Minibinder designs against superoxide dismutase

Target, superoxide dismutase: MTVRTRSPPSCGQEPMTFTLPPLPYAYDALGQFMSKETLEFHHDKHHQAYVTNGNNALKGTEWEGKSLEEIVKGSFGKNPAVFNNAGQHYNHIHFWSWMKPNGGGTKLPGKLEKKINEDLGGFEKFKTDFQAAGVGQFGSGWCWLQVKNGKLEISKTPNGENPLVHGATPILGCDVWEHSYYIDYRNRRPDYLKAFVENLVNWEYVESLFDKA

Starting binder: MLEEAFEWMFSLLDSGKITKEDVREVFLDVMEALEENGGQMTAEQMGNKLIERFEIVVFRKEKNQ

Modelled complex:
């Protein structure tokens, strides 16, 4: 599949293709909470495969040239090859930005903190319930903080699914496929989720998505 | 998926990309996961676990070439 170098659009440059975004930090920047080896495996192999396979699956379909969100929503229930790869591509684009060096912590942006208090019963309860959703996701999947009908909710989805196909906008997600955590945590998904919430989450990015929701 | 995982494992063994010790270690890890899950795991879940673990083994060997 052709990976396109991004340049400003010009006359005659029409198609949107999936591309692997660079990590927004160095491969070792997430420290003890997510190793360089995990990022090399998860980003450079798994996310790249979703990009490559997604571009191949899009050829000849009605979704060529549509936005990623349109592809995810339109292919769900209609074309598994397109959906599975587009869904995971969508999820992983955001996943890298949902984390940052020295993330997590106890201080949230004020607007988001207020909404978490109102809708989810407070930050400590959110952390408990988000981790429970990730642990409780049977098999491979994702757990989410999402906006639905103007309210924050916690949810979970199998495999490459995400809240877009269920009428919700994800503003934070955590990948609980074993390839996300097995290198560093083996079978200990609960330890991974705790580390993610307490040390990795990029709350500024979460708020930016909340503002657009 | 389990059948697919075994065929791939044998392919990796035949080509020398993994060793019998790698296979032993992967299967011990899968058995530990099975015990932690109360002894319940579908063939599909087991196949997925095997594939993902062998992907890591192959990935590490390719880095250390």
């Amino acid at each position: 599949m052709t990976v396109r170098t991004r340049s400003p659009p010009s006359c005659g440059q029409e198609p949107m293709t999936f591309t692997l975004p660079p990590l927004p930090y160095a491969y070792d920047a997430l420290g003890q909470f997510m190793s360089k080896e995990t990022l090399e495996f998860h980003h450079d192999k798994h996310h790249q495969a979703y990009v490559t396979n997604g571009n191949n699956a899009l050829k000849g379909t009605e979704w060529e040239g549509k936005s990623l969100e349109e592809i995810v929503k339109g292919s769900f229930g209609k074309n598994p090859a397109v959906f599975n790869n587009a869904g995971q591509h969508y999820n992983h684009i955001h996943f890298w930005s949902w984390m940052k060096p020295n993330g997590g912590g106890t201080k949230l942006p004020g607007k988001l903190e207020k909404k978490i208090n109102e809708d989810l019963g407070g930050f400590e309860k959110f952390k408990t319930d988000f981790q429970a959703a990730g642990v409780g996701q049977f098999g491979s999947g994702w757990c989410w903080l999402q906006v639905k009908n103007g309210k924050l909710e916690i949810s979970k989805t199998p495999n490459g699914e995400n809240p877009l196909v269920h009428g919700a906008t994800p503003i934070l997600g955590c990948d609980v496929w074993e390839h996300s955590y097995y290198i560093d945590y083996r079978n200990r998904r609960p330890d991974y989720l705790k580390a993610f919430v307490e040390n990795l989450v990029n709350w500024e990015y979460v708020e930016s998505l909340f503002d657009k929701a | 998926m389990l059948e697919e995982a075994f065929e791939w494992m044998f392919s990796l063994l035949d080509s020398g990309k993994i060793t019998k010790e790698d296979v032993r270690e992967v299967f011990l890890d899968v058995m530990e996961a099975l015990e932690e899950n109360g002894g319940q795991m579908t063939a599909e879940q087991m196949g997925n676990k095997l594939i993902e673990r062998f992907e890591i083994v192959v990935f590490r060997k390719e880095k250390n070439q």

Every structure and outcome here reflects how a prediction model sees the interface, and none comes from a lab measurement.

(1) The first candidate makes the swaps p.Ile56Thr, p.Arg60Tyr and p.Glu62Gln in helix 3 of the starting binder, and is predicted to impair binding severely. In the starting design, Ile56 rests against the target's Phe41, Tyr182 and Ile183, while Arg60 and Glu62 form salt bridges with its Glu37 and Lys45. The candidate has no reliable pose. Losing both charges and putting a polar residue in a hydrophobic patch could each contribute.

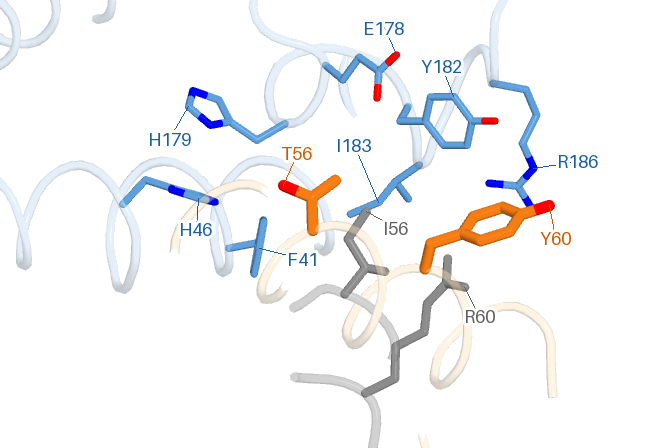
The swaps p.Ile56Thr and p.Arg60Tyr near target Phe41, Tyr182 and Ile183, with old side chains gray, new ones orange and target residues blue. Dashes in these pictures mark polar contacts in a single prediction; the text follows the consensus of the predictions, so the two can differ.

(2) Pairing p.Asp29Lys with p.Arg53His is predicted to impair binding sharply. Asp29, in helix 2, bridges to the target's Arg186, and Arg53, in helix 3, to its Glu178; both also hydrogen-bond to target Tyr182. The model cannot place this candidate with confidence. Lysine may be repelled by Arg186, though the histidine could share the blame.

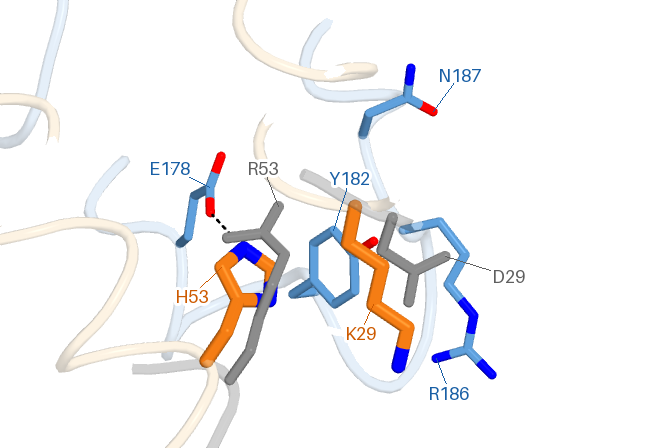
The swaps p.Arg53His and p.Asp29Lys beside target Glu178, Tyr182, Arg186 and Asn187.

(3) Together, p.Glu3Lys, p.Glu52Gln and p.Phe59Trp are predicted to improve binding. Glu52 hydrogen-bonds to the backbone of target His179, whereas Gln52 bonds to target Ser140 and the backbone of Glu178, and lies against that glutamate. A neutral amide plausibly suits this acidic neighbor better. Trp59 keeps the phenylalanine's contacts with target Glu40, Phe41 and Lys45, and its larger ring also reaches Glu37. Position 3, in helix 1, makes no lasting contact either way. No swap can be credited alone, and all three enter the running best.

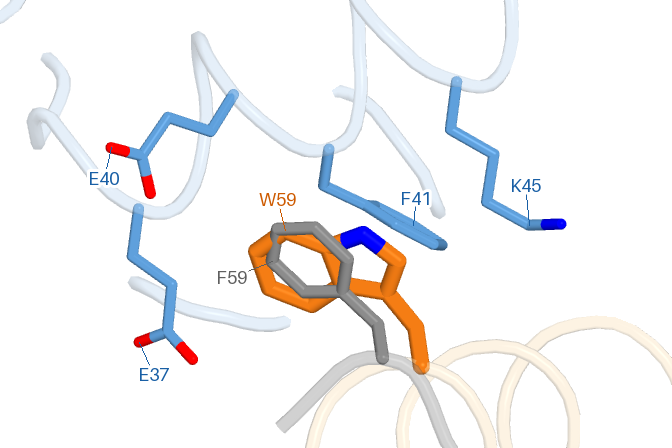
The swap p.Phe59Trp against target Glu37, Glu40, Phe41 and Lys45.

(4) With p.Glu32Asp and p.Arg53Glu, the model predicts greatly impaired binding. The binder's Glu32 only grazes target Asn187, but Arg53 pairs with target Glu178 and hydrogen-bonds to Tyr182 and Asn187. No dependable pose emerges. Facing Glu178 with another acid is the likelier cause, though it is not tested alone.

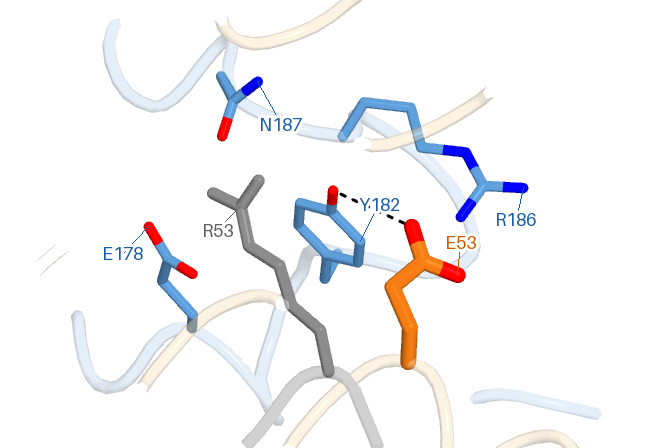
The swap p.Arg53Glu near target Glu178, Tyr182 and Asn187.

(5) A candidate carrying p.Gln45Phe and p.Arg60Asn is predicted to impair binding heavily. In the running best, Gln45 leans on Phe138 in a target loop, and Arg60 bridges to target Glu37. The new pose is too uncertain to show whether the two phenyl rings meet, but short, neutral asparagine cannot replace the salt bridge.

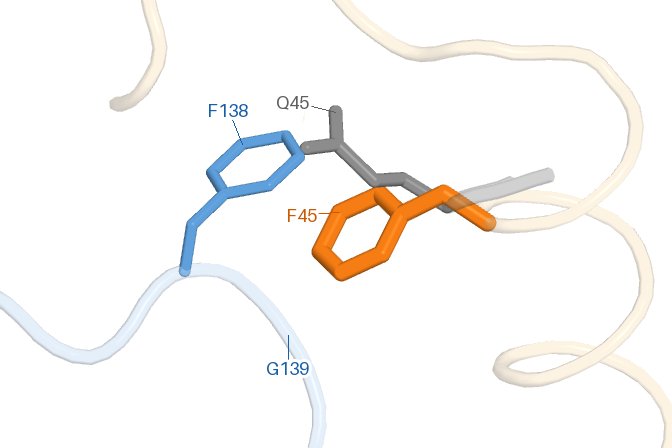
The swap p.Gln45Phe next to target Phe138 and Gly139.

(6) The helix 3 swaps p.Glu55Asn, p.Arg60His and p.Lys63Arg are also predicted to impair binding severely. The original residues engage the target's His46, Glu37 and Glu40, respectively, and the candidate has no trustworthy pose. Since Arg63 keeps its charge, the loss of reach and charge at 55 and 60 seems more suspect.

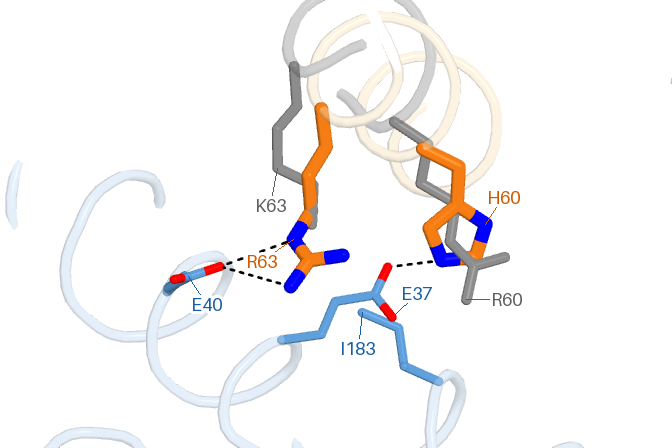
The swaps p.Lys63Arg and p.Arg60His near target Glu37, Glu40 and Ile183.

(7) Combining p.Arg53Met and p.Val58Ala is predicted to improve binding. Met53 gives up the arginine's salt bridge to target Glu178 and its hydrogen bonds, but still packs against target Tyr182. Position 58 has no steady contact before or after. Elsewhere, binder Met41 meets target Phe138, and binder Asn48 bonds to target Ser140. The salt bridge therefore looks dispensable, and a flexible nonpolar chain may suit the tyrosine ring better than histidine or glutamate does. Both swaps are carried forward.

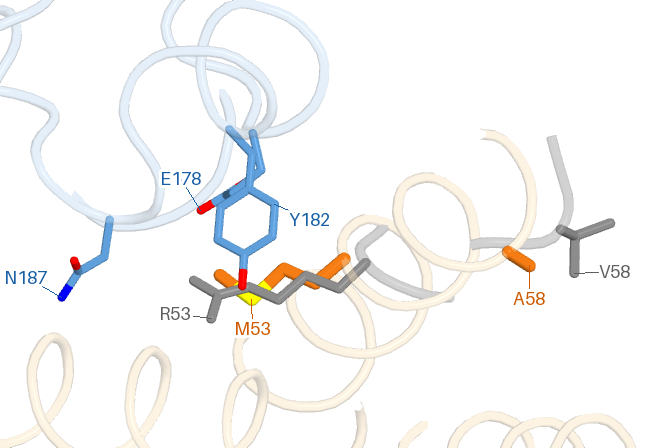
The swaps p.Arg53Met and p.Val58Ala, shown with target Glu178, Tyr182 and Asn187.

(8) Predicted binding is impaired by p.Asp29Glu with p.Asn37Val, both in helix 2. Glu29 preserves the aspartate's links to target Tyr182 and Arg186 and adds packing against the latter, while Val37 touches target Phe138 as asparagine does. Binder Lys49 shifts from target Phe138 toward Glu178, and binder Ile56 loses target His179. The longer acid may nudge the helices, but the contacts offer no clear explanation.

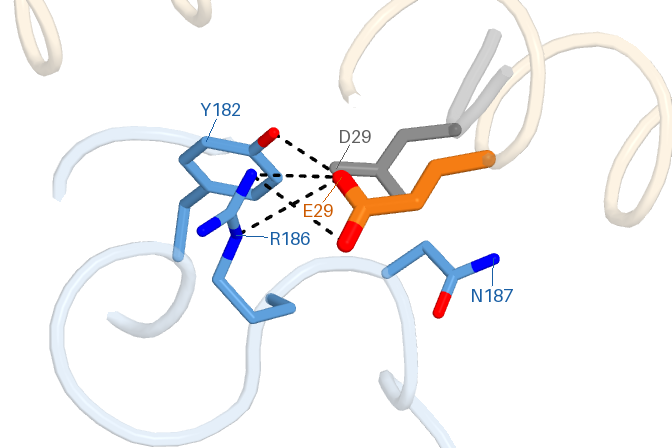
The swap p.Asp29Glu beside target Tyr182, Arg186 and Asn187.

(9) The pair p.Asn37Ile and p.Arg60Lys is predicted to leave binding essentially unchanged. Ile37 stays on target Phe138. Lys60 still lies against target Glu37, but lacks the arginine's salt bridge and its contact with target Ile183. A long, positive side chain may be enough here, unless the isoleucine masks a cost. Neither swap is kept.

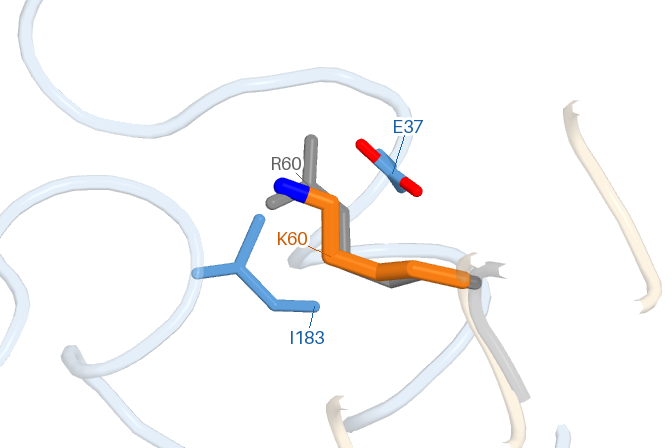
The swap p.Arg60Lys near target Glu37 and Ile183.

(10) Shortening two side chains through p.Glu55Asp and p.Arg60Ala is predicted to impair binding greatly. In the running best, Glu55 packs against target Phe41, bridges to Lys45 and hydrogen-bonds to His46, while Arg60 meets target Glu37 and Ile183. Neither replacement holds any steady contact. Aspartate keeps the charge, so reach appears to matter at 55.

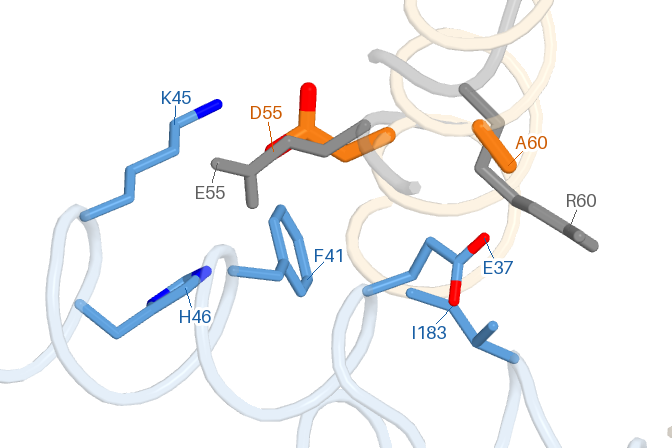
The swaps p.Glu55Asp and p.Arg60Ala opposite target Glu37, Phe41, Lys45, His46 and Ile183.

(11) For p.Glu25Arg, p.Glu32Gln and p.Glu55Phe, the prediction is again badly impaired binding. Phe55 touches the same target residues as the glutamate, but cannot bridge to Lys45 or hydrogen-bond to His46. Arg25 brings a positive charge against target Arg186, which Glu25 only brushes, and Gln32 trades a hydrogen bond to target Asn187 for simple packing. Repulsion and lost polar bonds probably add up.

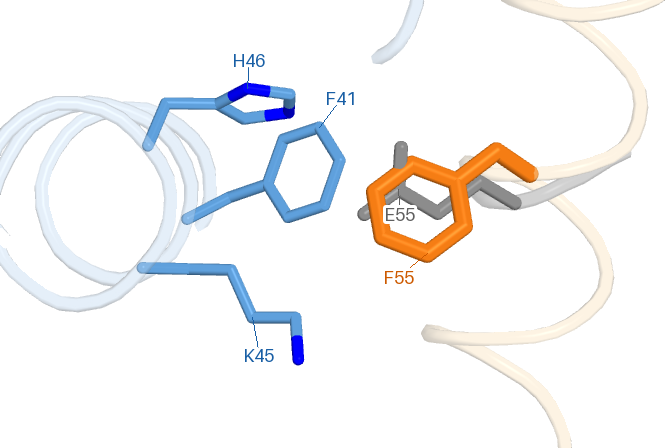
The swap p.Glu55Phe against target Phe41, Lys45 and His46.

(12) In helix 2, p.Val26Lys, p.Asp29Leu and p.Glu32Asp are predicted to impair binding drastically. No reliable pose remains. Leucine cannot reproduce Asp29's polar bonds to target Tyr182 and Arg186, and lysine replaces a valine at the edge of that same arginine. Asp32 may also fall short of target Asn187. Like the previous candidate, this one suggests that the surface around Arg186 prefers an acidic partner.

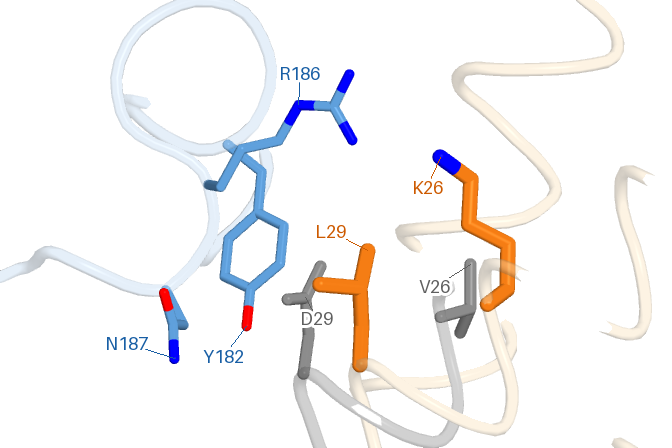
The swaps p.Asp29Leu and p.Val26Lys near target Tyr182, Arg186 and Asn187.

(13) Making p.Asn37Arg, p.Gln40Lys and p.Lys49Ala together is predicted to improve binding. Arg37 maintains contact with target Phe138, despite lying near target Arg189. In the binder's loop, Lys40 packs against Phe138, which the glutamine hardly reaches. Lys49 touches Phe138 and bridges to target Glu178, but also sits close to Arg189; Ala49 simply packs against Glu178, as binder Met53 now does too. Long side chains around the phenyl ring and a snugger fit at Glu178 could both help. All three swaps join the running best.

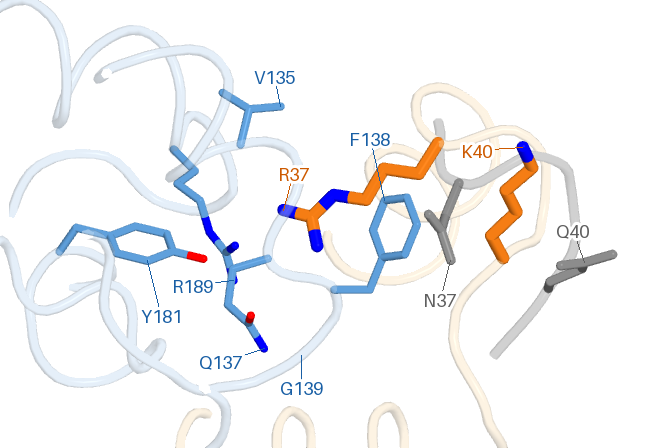
The swaps p.Asn37Arg and p.Gln40Lys around target Phe138, Gly139 and Arg189.

(14) The model expects p.Ala33Leu, p.Asn48Asp and p.Ile56Ser to impair binding. Ser56 retains target Phe41 and Tyr182 but loses the isoleucine's contacts with His179 and Ile183, probably leaving the patch underfilled. Leu33, like the alanine, scarcely meets the target. Asp48 keeps the hydrogen bond to target Ser140 while placing a negative charge near Glu178.

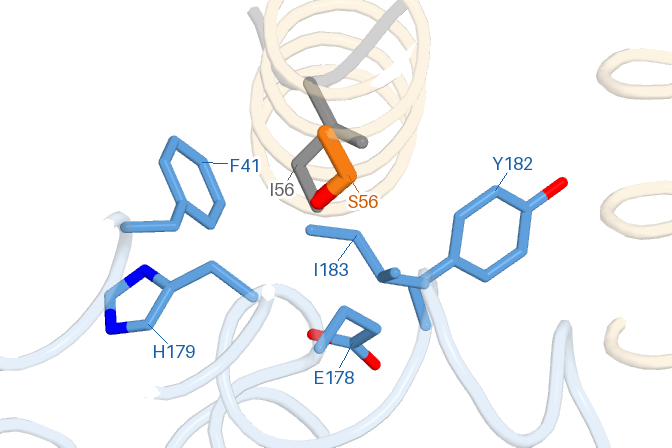
The swap p.Ile56Ser among target Phe41, His179, Tyr182 and Ile183.

(15) With p.Asp22Glu and p.Asn48Asp, predicted binding holds about steady. Binder position 22 has no lasting contact in either form, and Asp48 again bonds to target Ser140. Its nearness to target Glu178 seems tolerable, which points to Ser56 or Leu33 as the previous candidate's problem. The running best stands.

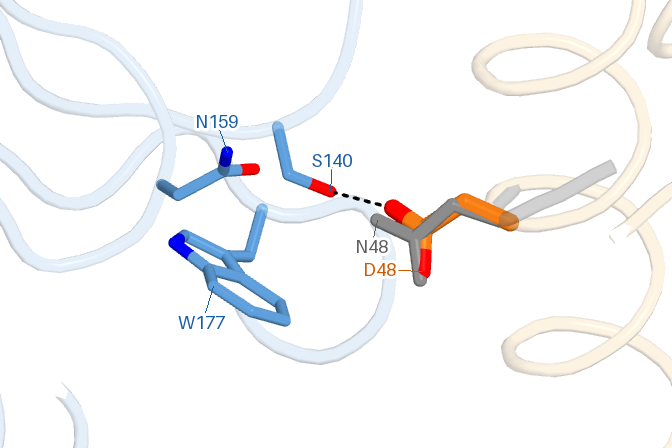
The swap p.Asn48Asp near target Ser140, Asn159 and Trp177.

(16) The set p.Leu28Lys, p.Asn48Asp and p.Val57Thr makes no appreciable difference to predicted binding. Lys28 just skims target Asn187, where the leucine has no steady contact, and position 57 stays out of the interface. Asp48 once more preserves the bond to target Ser140. None of these swaps is retained.

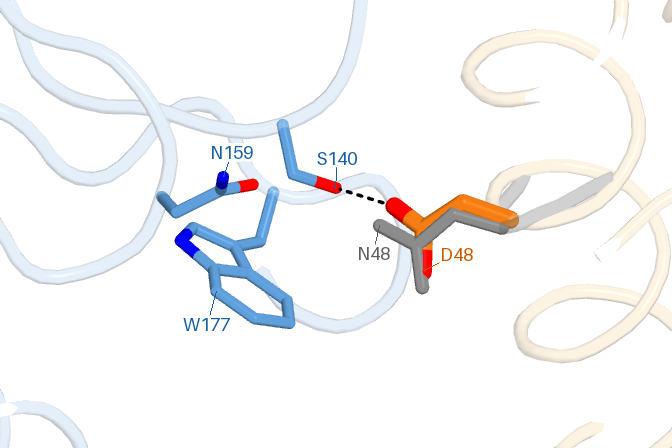
The swap p.Asn48Asp, drawn with target Ser140, Asn159 and Trp177.

The best design overall is candidate 13, which accumulates the swaps of candidates 3, 7 and 13. Its modelled interface is confident, and it is predicted to bind far better than the starting design.

Final binder: MLKEAFEWMFSLLDSGKITKEDVREVFLDVMEALEERGGKMTAEQMGNALIQMFEIVAWRKEKNQ

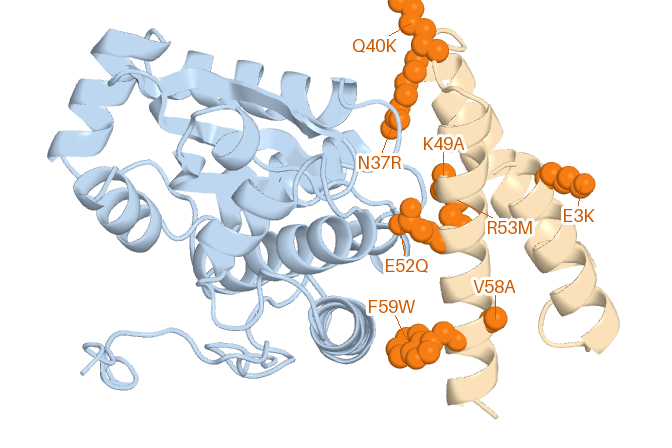
The whole final complex, with the target pale blue, the binder pale orange and side chains that differ from the start as orange spheres.

Although every candidate changes several residues at once, the predictions favor a consistent pattern. Binder helix 3 carries the packing: a bulky aliphatic Ile56 against target Phe41, His179, Tyr182 and Ile183, a flexible nonpolar Met53 on Tyr182, and a large aromatic Trp59 across Glu37, Glu40, Phe41 and Lys45. Near target Glu178 they favor small or neutral side chains, such as Ala49 and the hydrogen-bonding Gln52, while binder position 48 accepts asparagine or aspartate for its bond to target Ser140. Target Phe138 is best served by the binder's long Arg37, Lys40 and Gln45.

Around that packing, the predictions favor matched charges of suitable length: binder Asp29 for target Tyr182 and Arg186, Glu55 for target Lys45 and His46, and a long basic residue at 60 for target Glu37. Binder Glu32 and Lys63 add links to target Asn187 and Glu40. The changes to avoid are those that accompany predicted losses: small polar residues at 56, histidine or an acid at 53, shorter or uncharged residues at 55, uncharged ones at 60, replacement of Asp29, and new positive charges on helix 2 facing target Arg186.